# Designing a minibinder against an archaeal DUF3795 protein

The target was a DUF3795 domain-containing protein from Archaea, and the sequence used may represent one domain of it.

Target sequence: MERQKFGYCGLNCNDCPVFIATENDDDELRQKTAKEWYKLYAEYLGKNGLKPEDMNCKGCQSESSLFIGCGNCPIRKCCREKKFNTCASCNEYEKCEMLNGFFTVPSHQHAKDNLDRMRRSSYQ

The site was largely helical. It included a stretch around Glu43, Tyr44 and Leu45, a second from Ile68 to Lys77, and a third from Lys95 to His108.

The binder was a 90-residue miniprotein with this starting sequence: NRSQREIAEDLRQAIAEERETADPETRRALNLAAFLYYWAFSAEDSGNPPESYYNGFYAAHFRRVRELLGNPGVSREFKRRARALLRELN

Structure prediction before any mutation:
Amino acid sequence: MERQKFGYCGLNCNDCPVFIATENDDDELRQKTAKEWYKLYAEYLGKNGLKPEDMNCKGCQSESSLFIGCGNCPIRKCCREKKFNTCASCNEYEKCEMLNGFFTVPSHQHAKDNLDRMRRSSYQ
Amino acid sequence: NRSQREIAEDLRQAIAEERETADPETRRALNLAAFLYYWAFSAEDSGNPPESYYNGFYAAHFRRVRELLGNPGVSREFKRRARALLRELN
Repeated sequence: MERQKFGYCGLNCNDCPVFIATENDDDELRQKTAKEWYKLYAEYLGKNGLKPEDMNCKGCQSESSLFIGCGNCPIRKCCREKKFNTCASCNEYEKCEMLNGFFTVPSHQHAKDNLDRMRRSSYQ
Repeated sequence: NRSQREIAEDLRQAIAEERETADPETRRALNLAAFLYYWAFSAEDSGNPPESYYNGFYAAHFRRVRELLGNPGVSREFKRRARALLRELN
């Protein structure tokens, strides 16, 4: 298993094409990712679309170089205010409507598995 | 007149109450509508990104609430309350 780098929501940055493209300065991957993610997120983006130059992210734990819109991610904001490394540390985890809504998006489903794993291992 | 943000907050409260007793399939739809509200609210509150971005999330939130009006898994009371709130947007 490769080294893990989790966002606050449980997504793994090492599996994210935007993070990978940033780390490798890979413009071909940026172009491919912008096209694919526009299809995935068209409902939310409306007419704005995604451009290759939007495909930059150093991980949401960083202070800068975040993917467009992530600076206002409500999950990130909540965790930073509460000083949690991820939602795995939150006492409201099981009933949080915001986080449970985040998990209903198909591309986000694996984030729940990651957070559940973190919660189990914290006792071990 | 109330803003879309204020109306969406009342819709979020209605969603939170309804999801307490909803079956799992209906709860997933309610949770998605709530998630879209949280993104819209946070984006507007921060003042970045631009208005067109967070208005897109508000529009998506309201669209999902309108879809819930046709969902047999939500209560008549939820539908009545949501319709009244959606009428305020005009």

All structures and outcomes below came from computational prediction, and none was measured in an experiment. Each variant was built on the current lead, the best design up to that point, and compared with it.

## 1. Arg28Val

Arg28Val was predicted to improve binding. The starting design had no reliable placement on the target, whereas this variant docked with Val28, in binder helix 2, against target Thr104. A compact side chain may have suited the threonine's methyl group, although there were no earlier contacts to compare. This variant became the current lead.

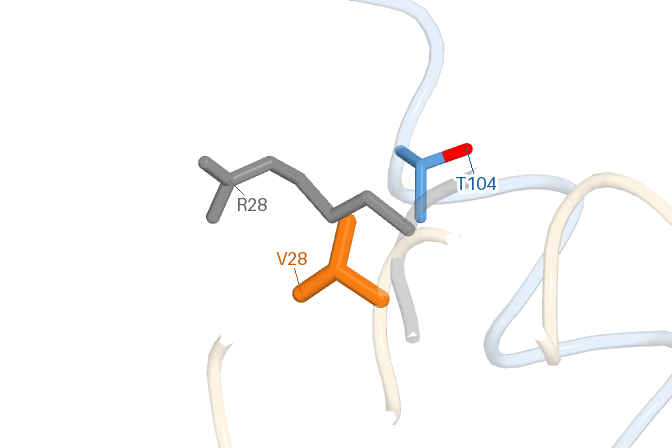
Arg28Val beside target Thr104, with the old side chain gray, the new one orange and target residues blue, as in all close-ups. In every panel, a dashed line is a polar contact in that particular model; some don't hold up in repeat predictions, and the text doesn't count them.

## 2. Arg19Tyr

Predicted affinity decreased with Arg19Tyr. In binder helix 1, Arg19 had formed a salt bridge with target Glu97 and a hydrogen bond to the backbone of Lys95. The variant could not be placed with confidence, perhaps because a neutral ring could not replace that charge pairing.

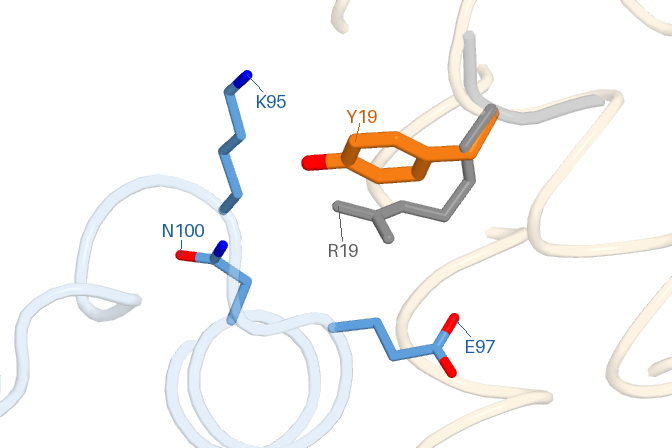
Arg19Tyr laid onto the earlier design's pose, near target Lys95, Glu97 and Asn100.

## 3. Ala34His

The predicted effect of Ala34His was negative. Ala34, in binder helix 2, had rested against target Glu97, and with histidine the binding arrangement became uncertain. A space that suited a methyl group was probably too tight for a ring.

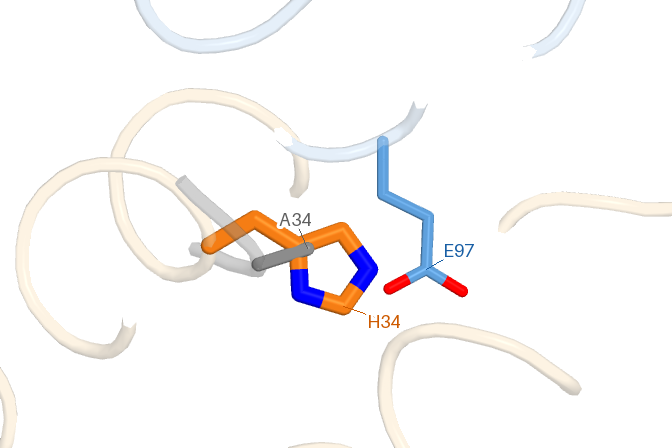
Ala34His beside target Glu97.

## 4. Phe35Gly

Phe35Gly made predicted binding far weaker. The ring of Phe35, in binder helix 2, had lain against target Gly101 and Phe102, and no dependable complex emerged without it. Glycine presumably left this nonpolar patch uncovered and may also have loosened the helix.

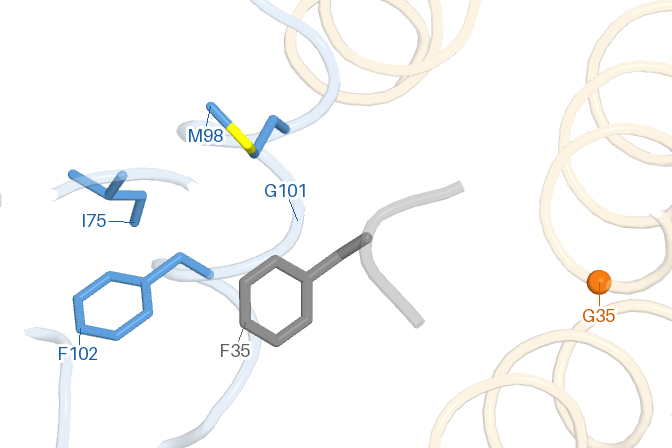
Phe35Gly laid onto the earlier design's pose, with target Ile75, Met98, Gly101 and Phe102.

## 5. Phe35Leu and Trp39Thr

Together, Phe35Leu and Trp39Thr were predicted to impair binding severely. One turn apart on binder helix 2, Phe35 had covered target Gly101 and Phe102, while Trp39 had met Cys73 and Pro74. The variant had no convincing docked position. The smaller side chains probably filled this surface poorly, but their shares of the loss could not be separated.

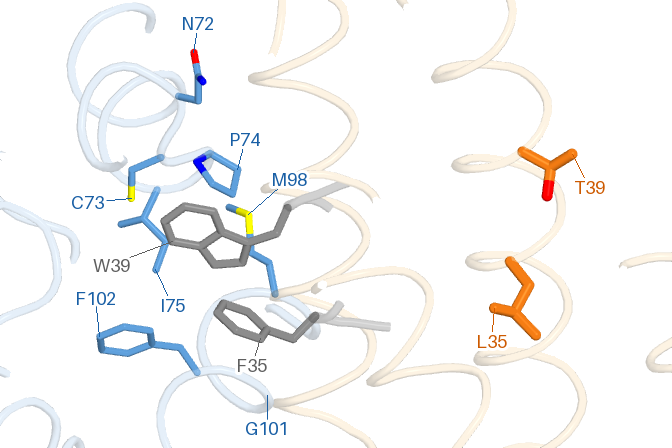
Phe35Leu and Trp39Thr overlaid on the earlier design's pose, with target residues including Cys73, Pro74, Gly101 and Phe102.

## 6. Asn31Lys

With Asn31Lys, predicted binding was weaker. Asn31, in binder helix 2, had sat against target Asn100, and lysine left the binder's placement in doubt. A short, neutral amide seemed to fit there better than a long, charged chain.

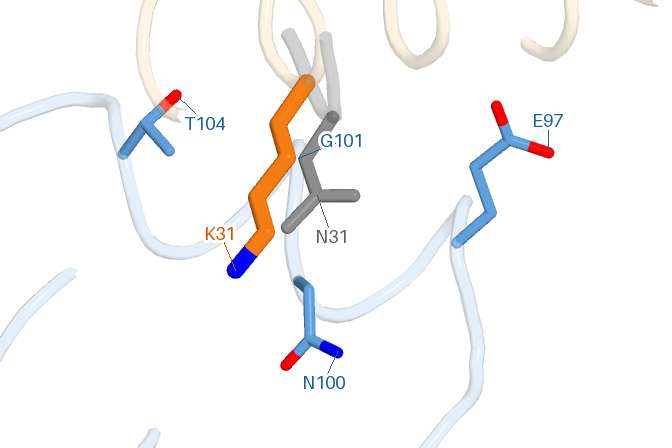
Asn31Lys near target Glu97, Asn100, Gly101 and Thr104.

## 7. Tyr53Ile

Tyr53Ile left predicted affinity about the same. At this position in binder helix 3, both side chains contacted target Leu45, suggesting that either supplied enough nonpolar surface for it. The current lead kept Tyr53.

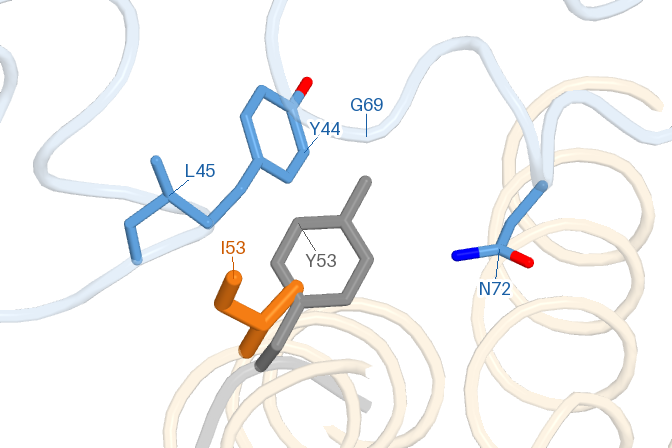
Tyr53Ile with target Tyr44, Leu45, Gly69 and Asn72.

## 8. Ser42Lys

Ser42Lys had a strongly negative predicted effect. Ser42, in binder helix 2, had nestled against target Pro74 while hydrogen bonding to Lys77 and the backbone of Asn72. The variant gave no trustworthy complex. Lysine was probably too long for this spot, and target Lys77 may also have repelled it.

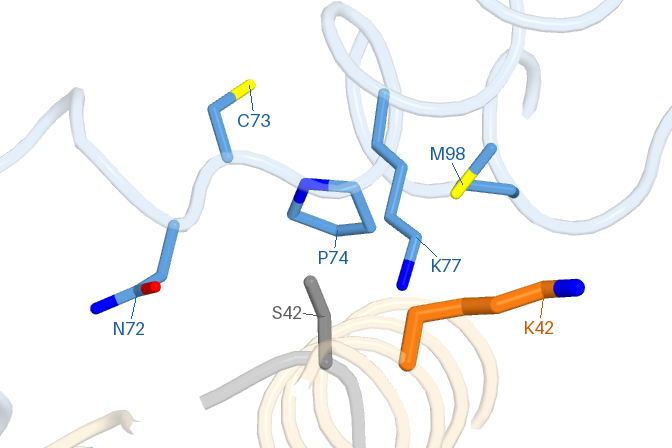
Ser42Lys among target Asn72, Cys73, Pro74, Lys77 and Met98.

## 9. Val28Arg and Pro49Ala

Predicted affinity increased when Val28Arg was combined with Pro49Ala. The restored Arg28 only grazed target Thr104, where valine had made fuller contact. In a binder loop, Pro49 had lacked a consistent partner, while Ala49 brushed target Ile68 and Asn72. Binder Ala43 gained contact with Asn72, and binder Pro50 and Tyr53 with Ile68, although Arg19 lost its salt bridge to target Glu97.

This variant became the current lead. It differed from the starting design only by Pro49Ala, which therefore accounted for its advantage over that design. Removing a rigid proline may have let the loop and its neighbours settle against the target.

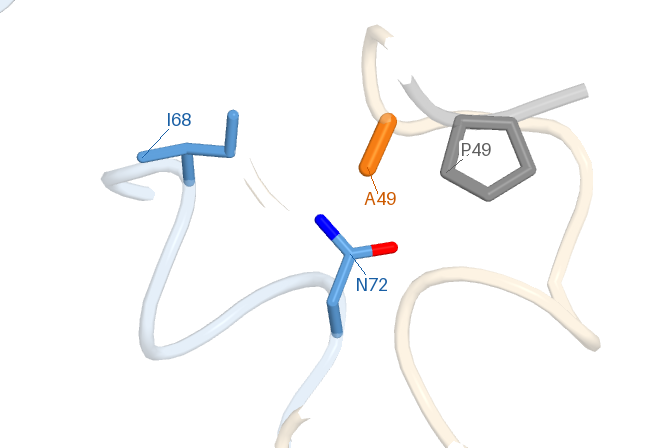
Pro49Ala near target Ile68 and Asn72.

## 10. Asn31Met and Leu32Ala

Pairing Asn31Met with Leu32Ala made predicted binding much weaker. In binder helix 2, Asn31 had contacted target Asn100, while Leu32 had only skimmed Tyr44, Thr104 and Val105. The variant could not be docked reliably. Losing the amide was a plausible cause, given Asn31Lys, but this pair alone could not assign the blame.

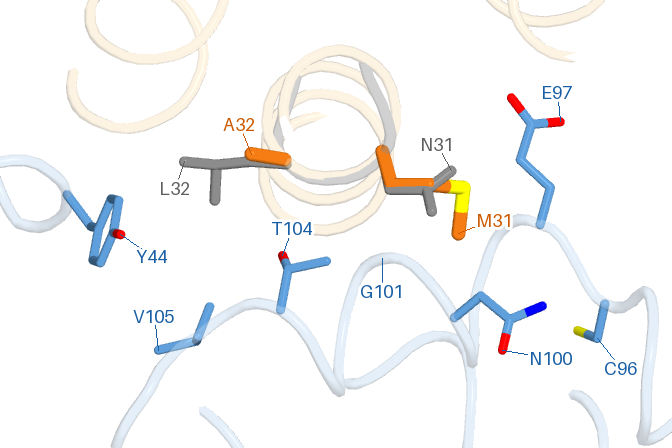
Asn31Met and Leu32Ala laid onto the earlier design's pose, with target residues including Tyr44, Asn100, Thr104 and Val105.

## 11. Ser42Ile

Predicted affinity decreased sharply with Ser42Ile. Binder Ser42 had touched target Pro74 and hydrogen bonded to the backbone of Asn72, and isoleucine left no well-defined complex. Since charged and nonpolar replacements had both fared badly, the position appeared to need serine's small size, its hydroxyl, or both.

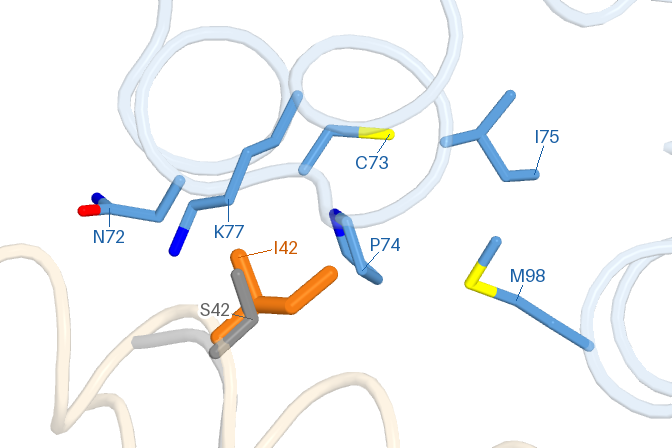
Ser42Ile overlaid on the earlier design's pose, with target residues including Asn72, Pro74 and Lys77.

## 12. Arg64Asn

Arg64Asn was predicted to impair binding greatly. Arg64, in binder helix 3, had formed a salt bridge with target Glu43, and the variant's position on the target was uncertain. Asparagine probably lacked the reach and positive charge that suited this part of the site.

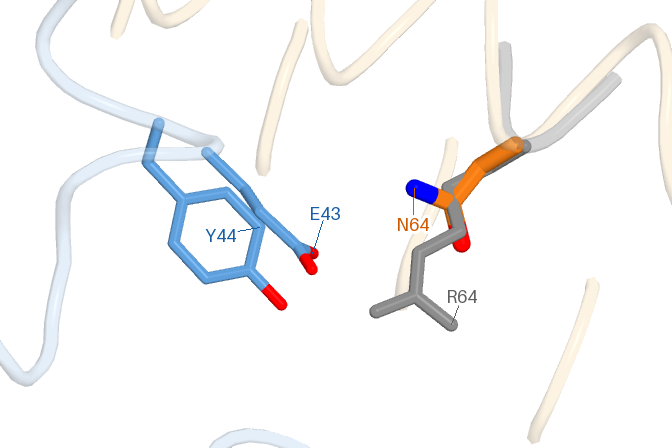
Arg64Asn near target Glu43 and Tyr44.

## 13. Phe57Leu

The predicted effect of Phe57Leu was positive, and the variant became the current lead. In binder helix 3, leucine lay against target Tyr44 just as phenylalanine had. The smaller side chain may have fitted more comfortably, but the contacts did not explain the gain. Binder Arg64 even lost its salt bridge to target Glu43, suggesting that this bridge was not the whole explanation for Arg64Asn.

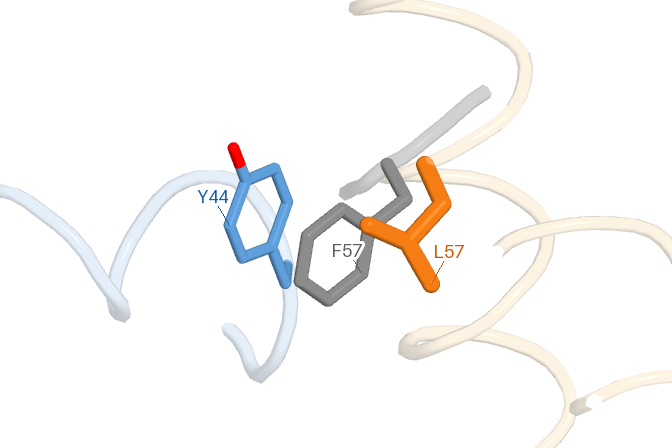
Phe57Leu beside target Tyr44.

## 14. Trp39Tyr and Tyr53Ile

Predicted binding was weaker with Trp39Tyr and Tyr53Ile. Binder Tyr39 kept tryptophan's contacts with target Cys73 and Pro74 and added a hydrogen bond to the backbone of Gly69, but no longer reached Phe102. Binder Tyr53 had leaned on target Leu45 and Ile68, whereas Ile53 made only glancing contact with Leu45 and Asn48. Elsewhere in the binder, Pro50 lost target Ile68, Leu57 gained target Leu45, and Arg63 gained a hydrogen bond to the backbone of target Glu43.

The lost nonpolar packing may have outweighed the additions. Tyr53Ile had been neutral in variant 7, but that was before Tyr53 reached Ile68, so either mutation could have contributed.

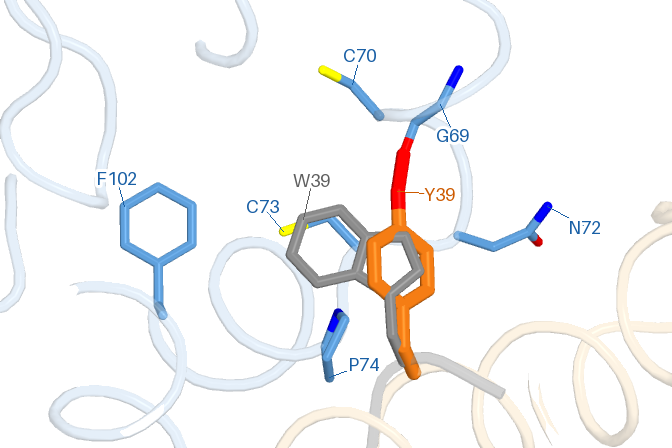
Trp39Tyr with target residues including Gly69, Cys73, Pro74 and Phe102.

## 15. Asn31Asp

Asn31Asp was predicted to impair binding. Binder Asp31 retained the contact with target Asn100 but also met Glu97, which lost its salt bridge to Arg12 of binder helix 1. Because aspartate closely resembles asparagine in shape, placing a negative charge beside Glu97 was the likely problem.

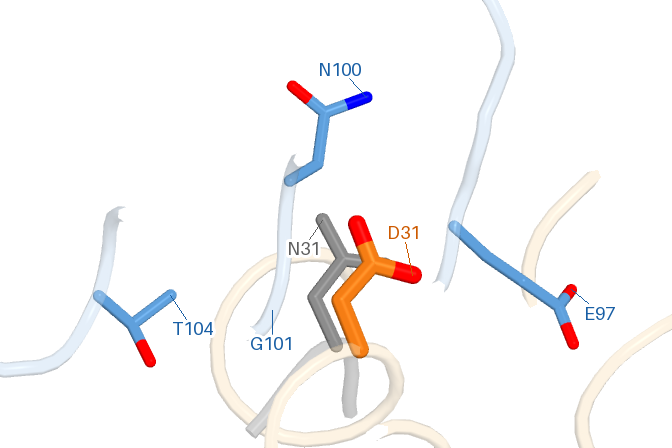
Asn31Asp near target Glu97, Asn100, Gly101 and Thr104.

## 16. Leu32Ala

Predicted binding was stronger with Leu32Ala alone, and this variant became the current lead. Binder Leu32 had lightly touched target Gly101, Thr104 and Val105, whereas Ala32 sat firmly against Thr104. Salt bridges returned between binder Arg19 and target Glu97 and between binder Arg64 and target Glu43, whose backbone also gained a hydrogen bond from binder Arg63.

The smaller residue may have let helix 2 seat better. The result also pointed to Asn31Met as the harmful mutation in variant 10, although position 57 had changed since then.

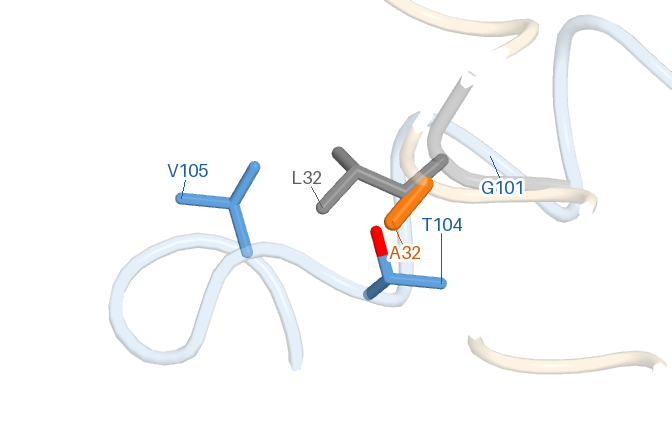
Leu32Ala beside target Gly101, Thr104 and Val105.

## 17. Phe41Val

The predicted effect of Phe41Val was roughly neutral. Neither side chain at this position in binder helix 2 made lasting contact with the target, which probably explained the tolerance. Binder Tyr38 gained contact with target Pro74, while binder Arg63 lost a salt bridge to target Glu43. The current lead kept Phe41.

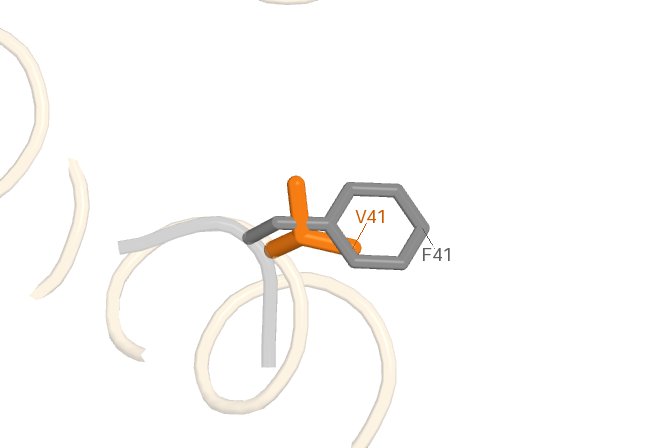
Phe41Val, with no target residue close enough to be drawn.

## The best design and what the target favored

Variant 16 was the best overall. It differed from the start by Leu32Ala, Pro49Ala and Phe57Leu, and had a confidently modelled interface and far stronger predicted binding.

Final sequence: NRSQREIAEDLRQAIAEERETADPETRRALNAAAFLYYWAFSAEDSGNAPESYYNGLYAAHFRRVRELLGNPGVSREFKRRARALLRELN

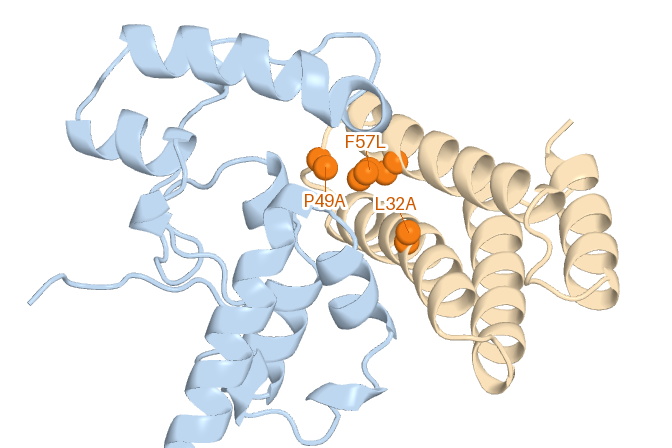
The whole final complex, with the target pale blue, the binder pale orange and the side chains that differ from the start as orange spheres.

The predictions favored an interface centred on binder helix 2, with large aromatic side chains covering the target's nonpolar surface. Phe35 lay against target Gly101, Phe102 and Val105, and Trp39 against target Cys73, Pro74, Ile75, Met98 and Phe102. Around them, compact, uncharged binder residues did best: Asn31 by target Asn100, Ala32 by Thr104, Ala34 by Glu97, and Ser42 hydrogen bonding to Asn72 and Lys77.

On the flanks, the favored design met acidic residues with arginines, pairing binder Arg12 and Arg19 with target Glu97, and binder Arg63 and Arg64 with target Glu43. Alanine was preferred to proline at binder position 49, and Pro50, Tyr53 and Leu57 supplied nonpolar contact with target Ile68, Leu45 and Tyr44. The predictions argued against shrinking the binder's aromatic pair, adding bulk at positions 34 or 42, putting a charged or long side chain at 31, and giving up the arginines at 19 or 64.